A binder for this site on the DUF4268 domain-containing protein from Acinetobacter had to cover the aromatic and aliphatic side chains of an exposed β-sheet while accommodating the acidic residues scattered among them. The binding effects described here may be plausible, but they and the structures behind them were computed, not measured.

Target sequence: MDMLSQFTQWVNKQSAIAKQQGFMIEINIHESYFTQIFLDNDEFIAEITFWKNYNLFHVEILSTCSEEHLYINSGEYDPNIKFSDFFSDFLERLQLKNEYDFN

Starting nanobody (VHH): QVQLVESGGGLVQPGGSLRLSCVASGFTSSVSQMNWFRQAPGKEREFVAGVYFRLDITYYADSVKGRFTVSRDDAKNTVYLQMNSLKPEDTGVYYCKRTALIFSLNLWGQGTQVTVSS

A model of the two together, with the target as the first chain:
Amino acid sequence: MDMLSQFTQWVNKQSAIAKQQGFMIEINIHESYFTQIFLDNDEFIAEITFWKNYNLFHVEILSTCSEEHLYINSGEYDPNIKFSDFFSDFLERLQLKNEYDFN
Amino acid sequence: QVQLVESGGGLVQPGGSLRLSCVASGFTSSVSQMNWFRQAPGKEREFVAGVYFRLDITYYADSVKGRFTVSRDDAKNTVYLQMNSLKPEDTGVYYCKRTALIFSLNLWGQGTQVTVSS
């Protein structure tokens, strides 16, 4: 299973947790190119996007009221680090539980 | 009010070229990407090409790589699709889709017809 497919599985699991915590969720899957998740609630609007090419990622959190940037980070994903650990700053800033990685 | 307007479609012979435009107008919240899709008669809408604005990454369906190019003019809120070496199988209605970080504000344009025929 390629890294993009593993990310998609992680996103599906993480979205269930986020919905329980009151986030509205949209997941976009562009087969063979990228997967992205959008997360919105009364405080935050947020995104993770992950590209197959070079395992690039982008994360962004804005304030829902002002759309001011609260957090932004981009780079290459390190496959030696589990997704839940790699994106832990993103999850923490959204006040999301960071329960389990896929093994 | 936010709108997407595609233009530049038409009738062209195989091997010809067309340039499509997608102009966004109205209030715009933070935008993630603008994507081109197409739909041939009797088929599902399929992804063609797109641009992810934050990182300026363009990406293409395998069927159009090397023939189609996405570009942008941020001052005009416009994304272009340059289509070269057109084939009959490129025939369809071409739509642009804006994907915003607030996903309830995602928008589709009305489409522009591209016909490639002998």
């Amino acid at each position: 299973m390629d890294m993009l497919s593993q990310f998609t599985q992680w996103v599906n699991k993480q979205s269930a947790i986020a919905k329980q915590q009151g986030f509205m969720i949209e997941i976009n899957i562009h087969e063979s190119y990228f997967t992205q998740i959008f997360l919105d609630n009364d405080e935050f609007i947020a995104e993770i996007t992950f590209w197959k090419n070079y395992n690039l990622f982008h994360v962004e959190i804005l304030s829902t009221c002002s759309e001011e940037h609260l957090y932004i980070n981009s780079g290459e994903y390190d496959p030696n680090i589990k997704f839940s650990d790699f994106f832990s700053d993103f999850l923490e800033r959204l006040q999301l539980k960071n329960e389990y990685d896929f093994n | 009010q936010v709108q997407l307007v595609e233009s530049g479609g038409g009738l062209v012979q195989p091997g010809g070229s067309l340039r499509l435009s997608c102009v966004a107008s109205g209030f715009t919240s933070s935008v993630s990407q603008m994507n081109w899709f197409r739909q041939a008669p009797g088929k599902e809408r399929e992804f063609v090409a797109g641009v992810y604005f934050r990182l300026d990454i363009t990406y293409y369906a395998d069927s159009v790589k090397g023939r189609f190019t996405v570009s942008r003019d941020d001052a005009k809120n416009t994304v272009y699709l340059q289509m070269n070496s057109l084939k009959p199988e490129d025939t369809g209605v071409y739509y642009c889709k804006r994907t915003a970080l607030i996903f309830s504000l995602n928008l589709w344009g009305q489409g522009t017809q591209v016909t490639v025929s002998s």

Both chains were numbered sequentially, not by an antibody scheme. In the starting model, the binder's CDR1 reached target Q36, F38, E47 and E67, while CDR2 lay over target F34, T49, W51, H58 and E60. CDR3 extended toward target M24, E26 and I45, and the framework met target H30 and Y33. At each step, mutations were made in the incumbent, the best binder so far, and judged against it.

Step 1 combined S30K+L55I+Y59R+F103L and was predicted to be severely damaging. Originally, the binder's S30 backbone hydrogen-bonded to target E67, L55 rested on target W51, Y59 on target F34, and F103 on the patch around target M24 and F38. The variant could not be placed reliably. Removing two aromatic rings may have mattered, but no single mutation could be blamed.

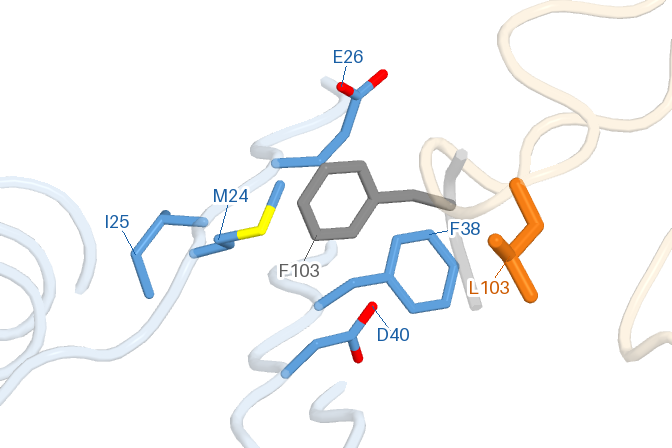
F103L laid onto the starting pose, with the old side chain in gray, the new one in orange and target M24, I25, E26, F38 and D40 in blue. Only one of the repeated predictions is pictured each time, with dashes for its possible hydrogen bonds; only those that persist from model to model count as bonds in the text.

In step 2, S32Y was also predicted to be severely damaging. The CDR1 serine had sat against target F38 and hydrogen-bonded to target E47, whereas tyrosine yielded no dependable binding geometry. The space there was probably too tight for a ring.

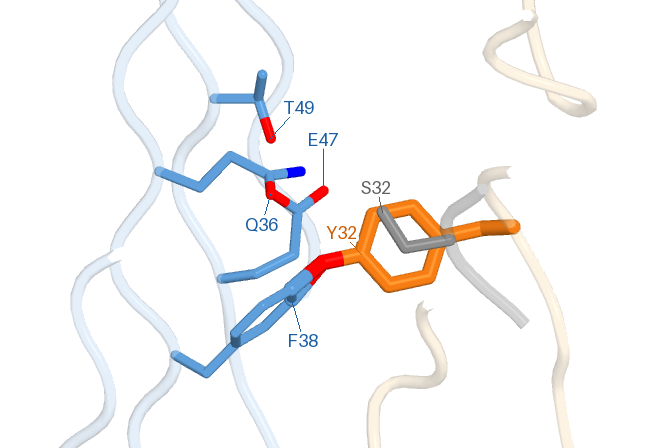
S32Y beside target Q36, F38, E47 and T49.

Step 3 introduced S32T, which was predicted to be advantageous and became the incumbent. Threonine kept the contact with target F38 but gave up the hydrogen bond to target E47. Binder L101 now packed against E47, and binder Y59 replaced L55 against target W51. An extra methyl group plausibly improved the fit in a space that could take only a small side chain.

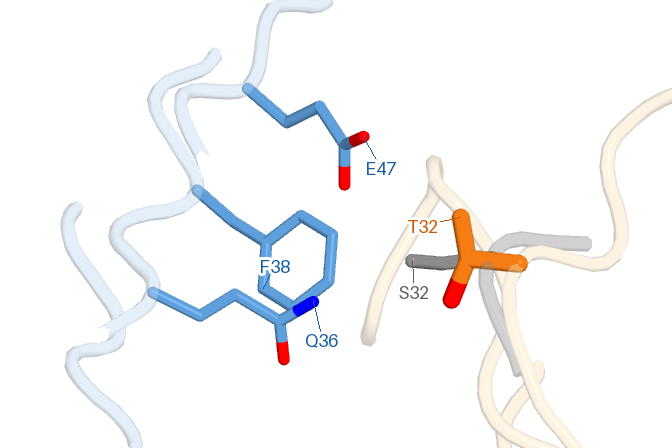
S32T with target Q36, F38 and E47.

For Y59F in step 4, the prediction was severely damaging. The CDR2 tyrosine had nestled among target Y33, F34 and W51, and phenylalanine left the complex without a credible pose. Only a hydroxyl had been removed, and no hydrogen bond had been assigned to it, so the contacts did not explain the loss.

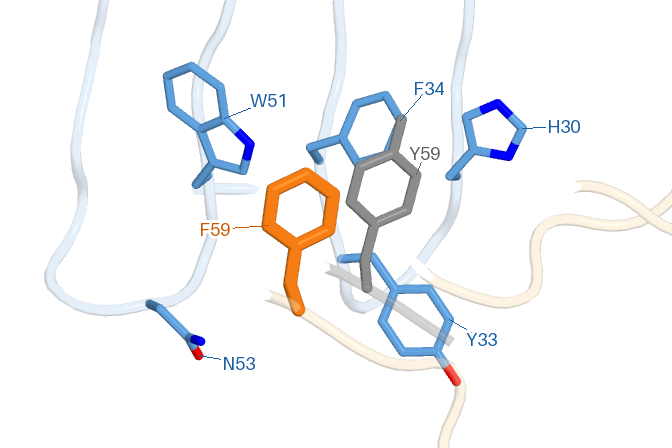
Y59F among target H30, Y33, F34, W51 and N53.

L101M, tested in step 5, was predicted to be advantageous and was carried forward with S32T. The CDR3 leucine had contacted target F38, E47, E60 and L62. Methionine traded E60 for target I45 and A46, suggesting that its longer, unbranched chain followed the sheet more closely. Binder R54 also gained a salt bridge to target E47, although binder F103 lost contact with target M24 and D40.

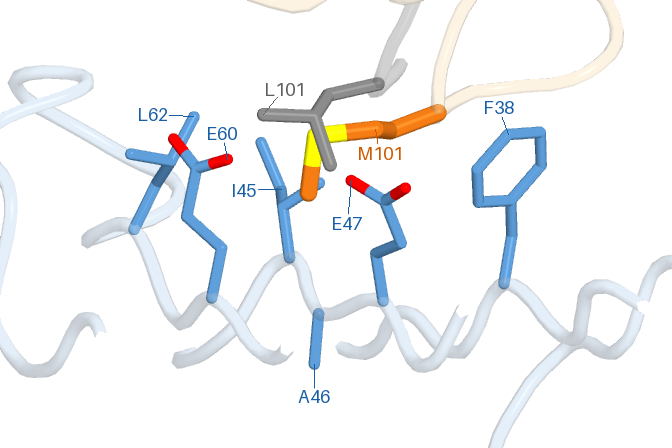
L101M against target F38, I45, A46, E47, E60 and L62.

Step 6 made F103I, which was predicted to be tolerated, with no appreciable change, and was not retained. The CDR3 phenylalanine by then packed only against target E26, and isoleucine did the same. That contact apparently needed no aromatic ring.

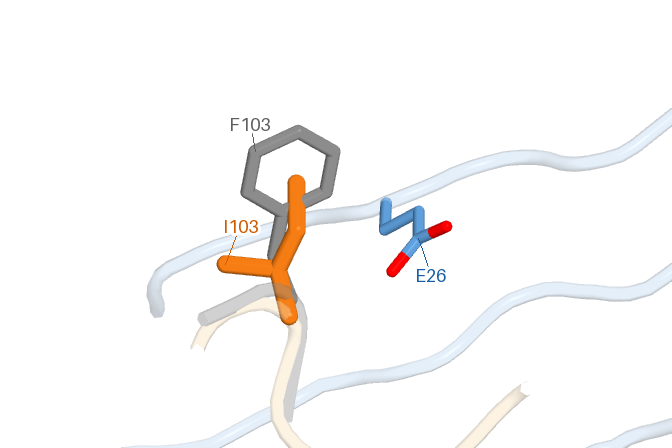
F103I next to target E26.

The L55V mutation of step 7 was predicted to be severely damaging. This CDR2 leucine had leaned on target H58, while the shorter valine only grazed target W51, L56, H58 and S74. Binder I57 picked up target L56, but the salt bridge from binder R54 to target E47 disappeared. Branching close to the backbone may have unsettled the loop, which would also fit the isoleucine in step 1.

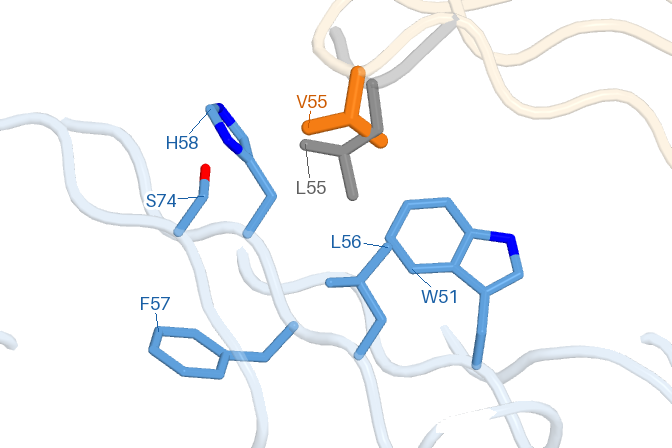
L55V near target W51, L56, F57, H58 and S74.

Step 8 brought together S29A+T32S+A100S+M101I, a set predicted to be severely damaging. In the incumbent, binder S29 hydrogen-bonded to target E67, T32 met target F38, A100 brushed target E26 and F38, and M101 spanned the surface from F38 to target L62. No trustworthy arrangement emerged for the variant. Undoing both earlier gains was a plausible cause, though the individual effects were not separated.

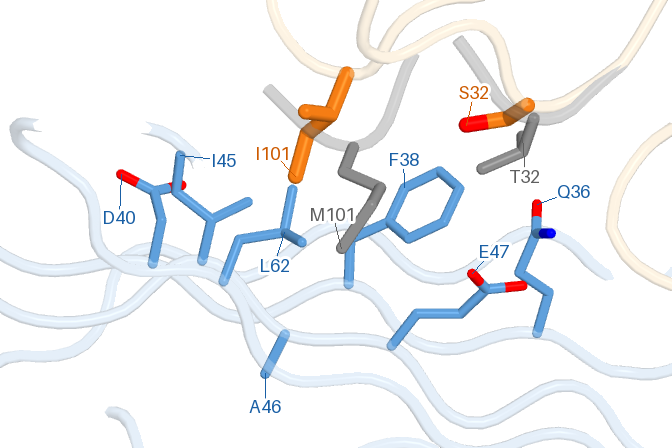
M101I and T32S laid onto the incumbent's pose, with target Q36, F38, D40, I45, A46, E47 and L62.

In step 9, the CDR3 combination A100S+I102R+F103I+N106D was predicted to be advantageous and became the incumbent. Where binder I102 had simply touched target I45, arginine kept that contact, formed a salt bridge with target E67 and hydrogen-bonded to the backbone of target T64. Binder I103 extended beyond target E26 to M24, I25, F38 and D40, with a backbone hydrogen bond to D40. Binder S29 and S30 also gained hydrogen bonds to target E67.

Binder S100, like the alanine before it, made only marginal contact. Binder D106 exchanged a hydrogen bond to target E26 for a nearby like charge, and the bridge from binder R54 to target E47 was lost. Arginine suited the acidic target loop, but the gain could be credited only to the set as a whole.

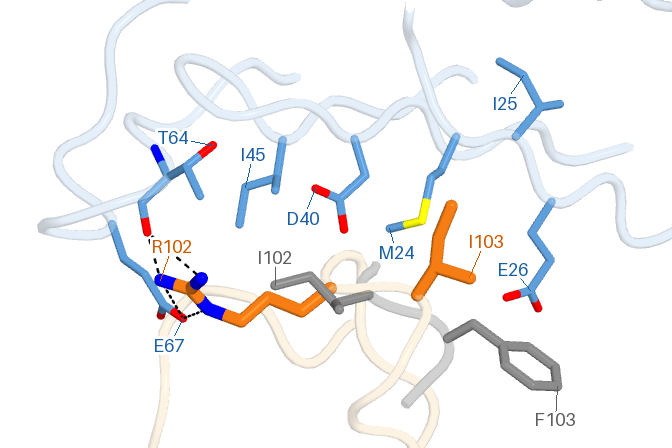
F103I and I102R with target M24, I25, E26, D40, I45, T64 and E67.

Step 10 tested Y52L, and it was predicted to be damaging. The CDR2 tyrosine had hydrogen-bonded to target E47 and T49 while packing against both and against target W51 and H58. Leucine reached only target F34 and W51. Binder T32 also parted from target F38, and binder M101 from target E60. A purely hydrophobic side chain seemed a poor match for this partly polar surface.

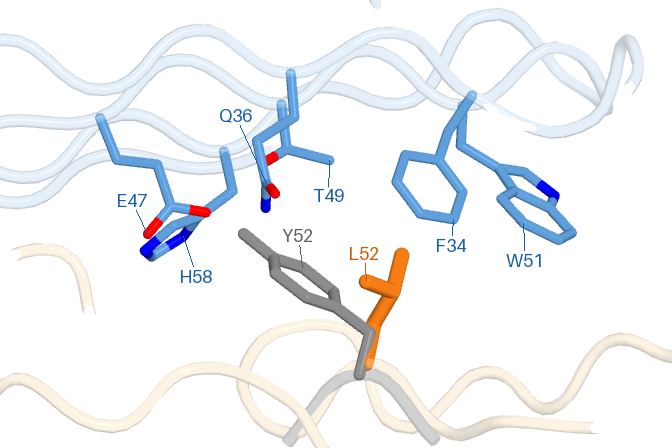
Y52L with target F34, Q36, E47, T49, W51 and H58.

Predictions for step 11, T28Y+Q33R+Y59S+T99A, marked the combination as severely damaging. Binder Y28 scarcely reached target E67, to which threonine had hydrogen-bonded, and binder R33 lay on target F34 instead of bonding to target Q36. Binder S59 no longer held the aromatic cluster around target W51, and binder A99 fell short of target F38. Binder T32 and Y52 lost contacts too. The losses spanned every CDR and could not be assigned to one mutation.

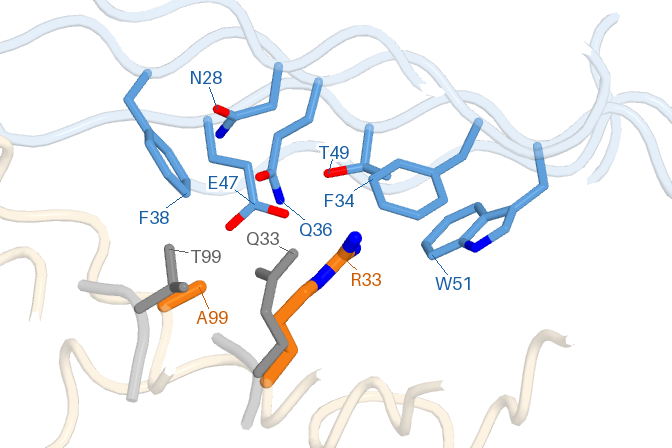
Q33R and T99A with target N28, F34, Q36, F38, E47, T49 and W51.

S29A alone, in step 12, was predicted to be tolerated and left the incumbent in place. Both serine and alanine hydrogen-bonded to target E67 through the CDR1 backbone, which probably made the hydroxyl dispensable. Binder L55 gained contact with target H58 without evident benefit.

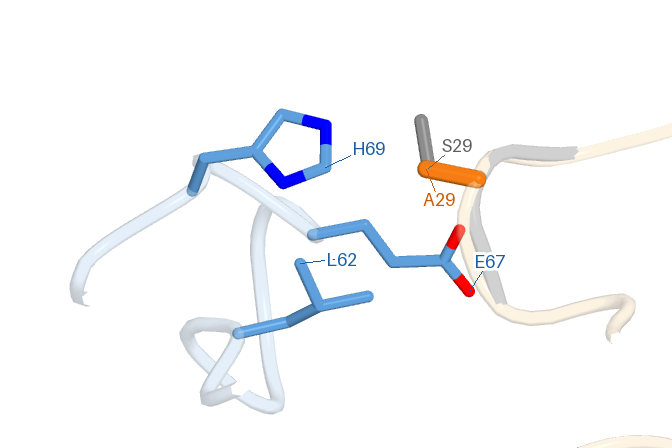
S29A near target L62, E67 and H69.

Step 13 made Y52T, which was predicted to be damaging. Threonine retained only the contact with target W51, losing the hydrogen bonds to target E47 and T49. Binder L55 and Y59 found new contacts, but binder T32 and M101 suffered the same losses as with Y52L. Together, the two variants suggested that this position needed a hydroxyl held at the reach of an aromatic ring.

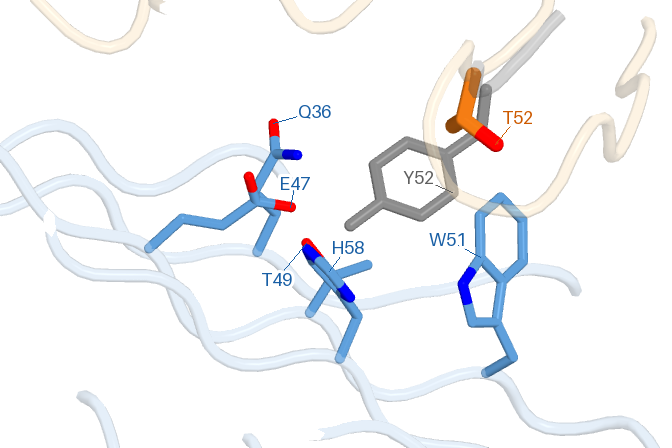
Y52T with target Q36, E47, T49, W51 and H58.

With S104R in step 14, the prediction was of a tolerated, essentially neutral mutation, and it was not kept. The CDR3 serine had no persistent target partner, and arginine merely skimmed target M24, while binder M101 lost target E60. Positive charge appeared to offer little without an acidic partner.

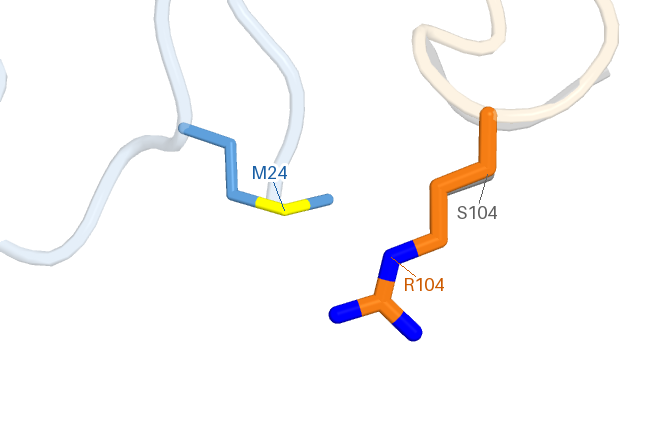
S104R beside target M24.

R102G, in step 15, was predicted to be damaging. Glycine only approached target D40 and I45, giving up the salt bridge to target E67 and the hydrogen bond to target T64. Hydrogen bonds from binder T28, S29 and S30 to E67 were lost as well. The arginine therefore seemed to help hold that target loop against CDR1, although glycine's flexibility may have added to the loss.

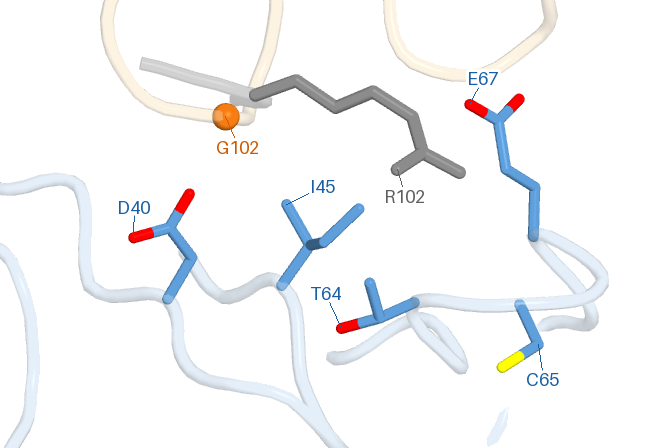
R102G with target D40, I45, T64, C65 and E67.

Step 16 introduced S29P, which was predicted to be tolerated but no improvement. Proline, lacking a backbone NH, packed against target E67 in place of hydrogen-bonding to it, and binder Y52 lost its bond to target T49. As with alanine, the neighboring CDR1 residues were presumably enough to hold E67.

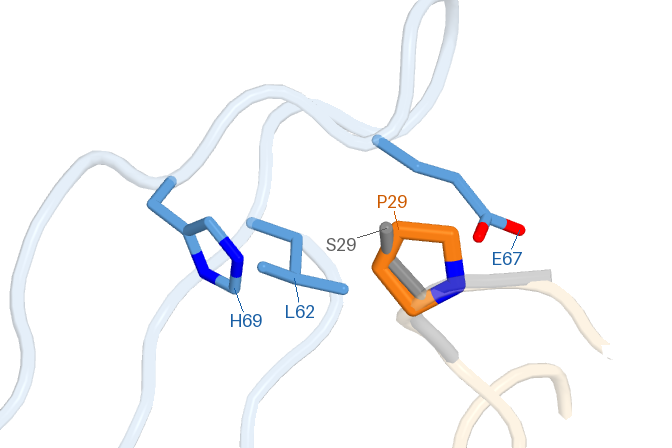
S29P near target L62, E67 and H69.

The best design overall was that of step 9, carrying S32T+A100S+L101M+I102R+F103I+N106D. It was predicted to be far better than the starting nanobody, with a confidently modelled interface.

Final sequence: QVQLVESGGGLVQPGGSLRLSCVASGFTSSVTQMNWFRQAPGKEREFVAGVYFRLDITYYADSVKGRFTVSRDDAKNTVYLQMNSLKPEDTGVYYCKRTSMRISLDLWGQGTQVTVSS

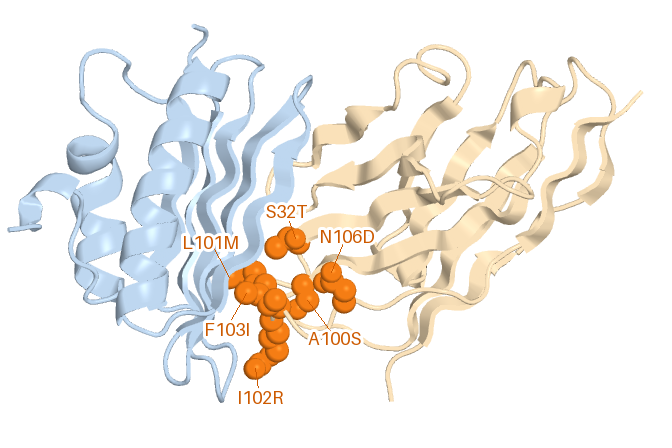
The final complex, with the target in pale blue, the binder in pale orange and side chains that differ from the start as orange spheres.

The predictions favored a binder that matched hydrophobic packing with well-placed polar groups. In CDR2, they favored tyrosine at 52 to bridge target E47 and T49, tyrosine at 59 against target Y33, F34 and W51, and leucine over valine at 55. Around target F38, they favored a small threonine at binder position 32 and a flexible methionine at 101, with either isoleucine or phenylalanine at 103. For the target loop bearing E67, they favored arginine at binder position 102, supported by hydrogen bonds from CDR1. Binder positions 29 and 104 were permissive, while D106, close to the like-charged target E26, was never shown to help. The changes to avoid, on these predictions, were a bulky ring at 32, β-branching at 55, removal of the arginine side chain at 102, and replacement of either CDR2 tyrosine.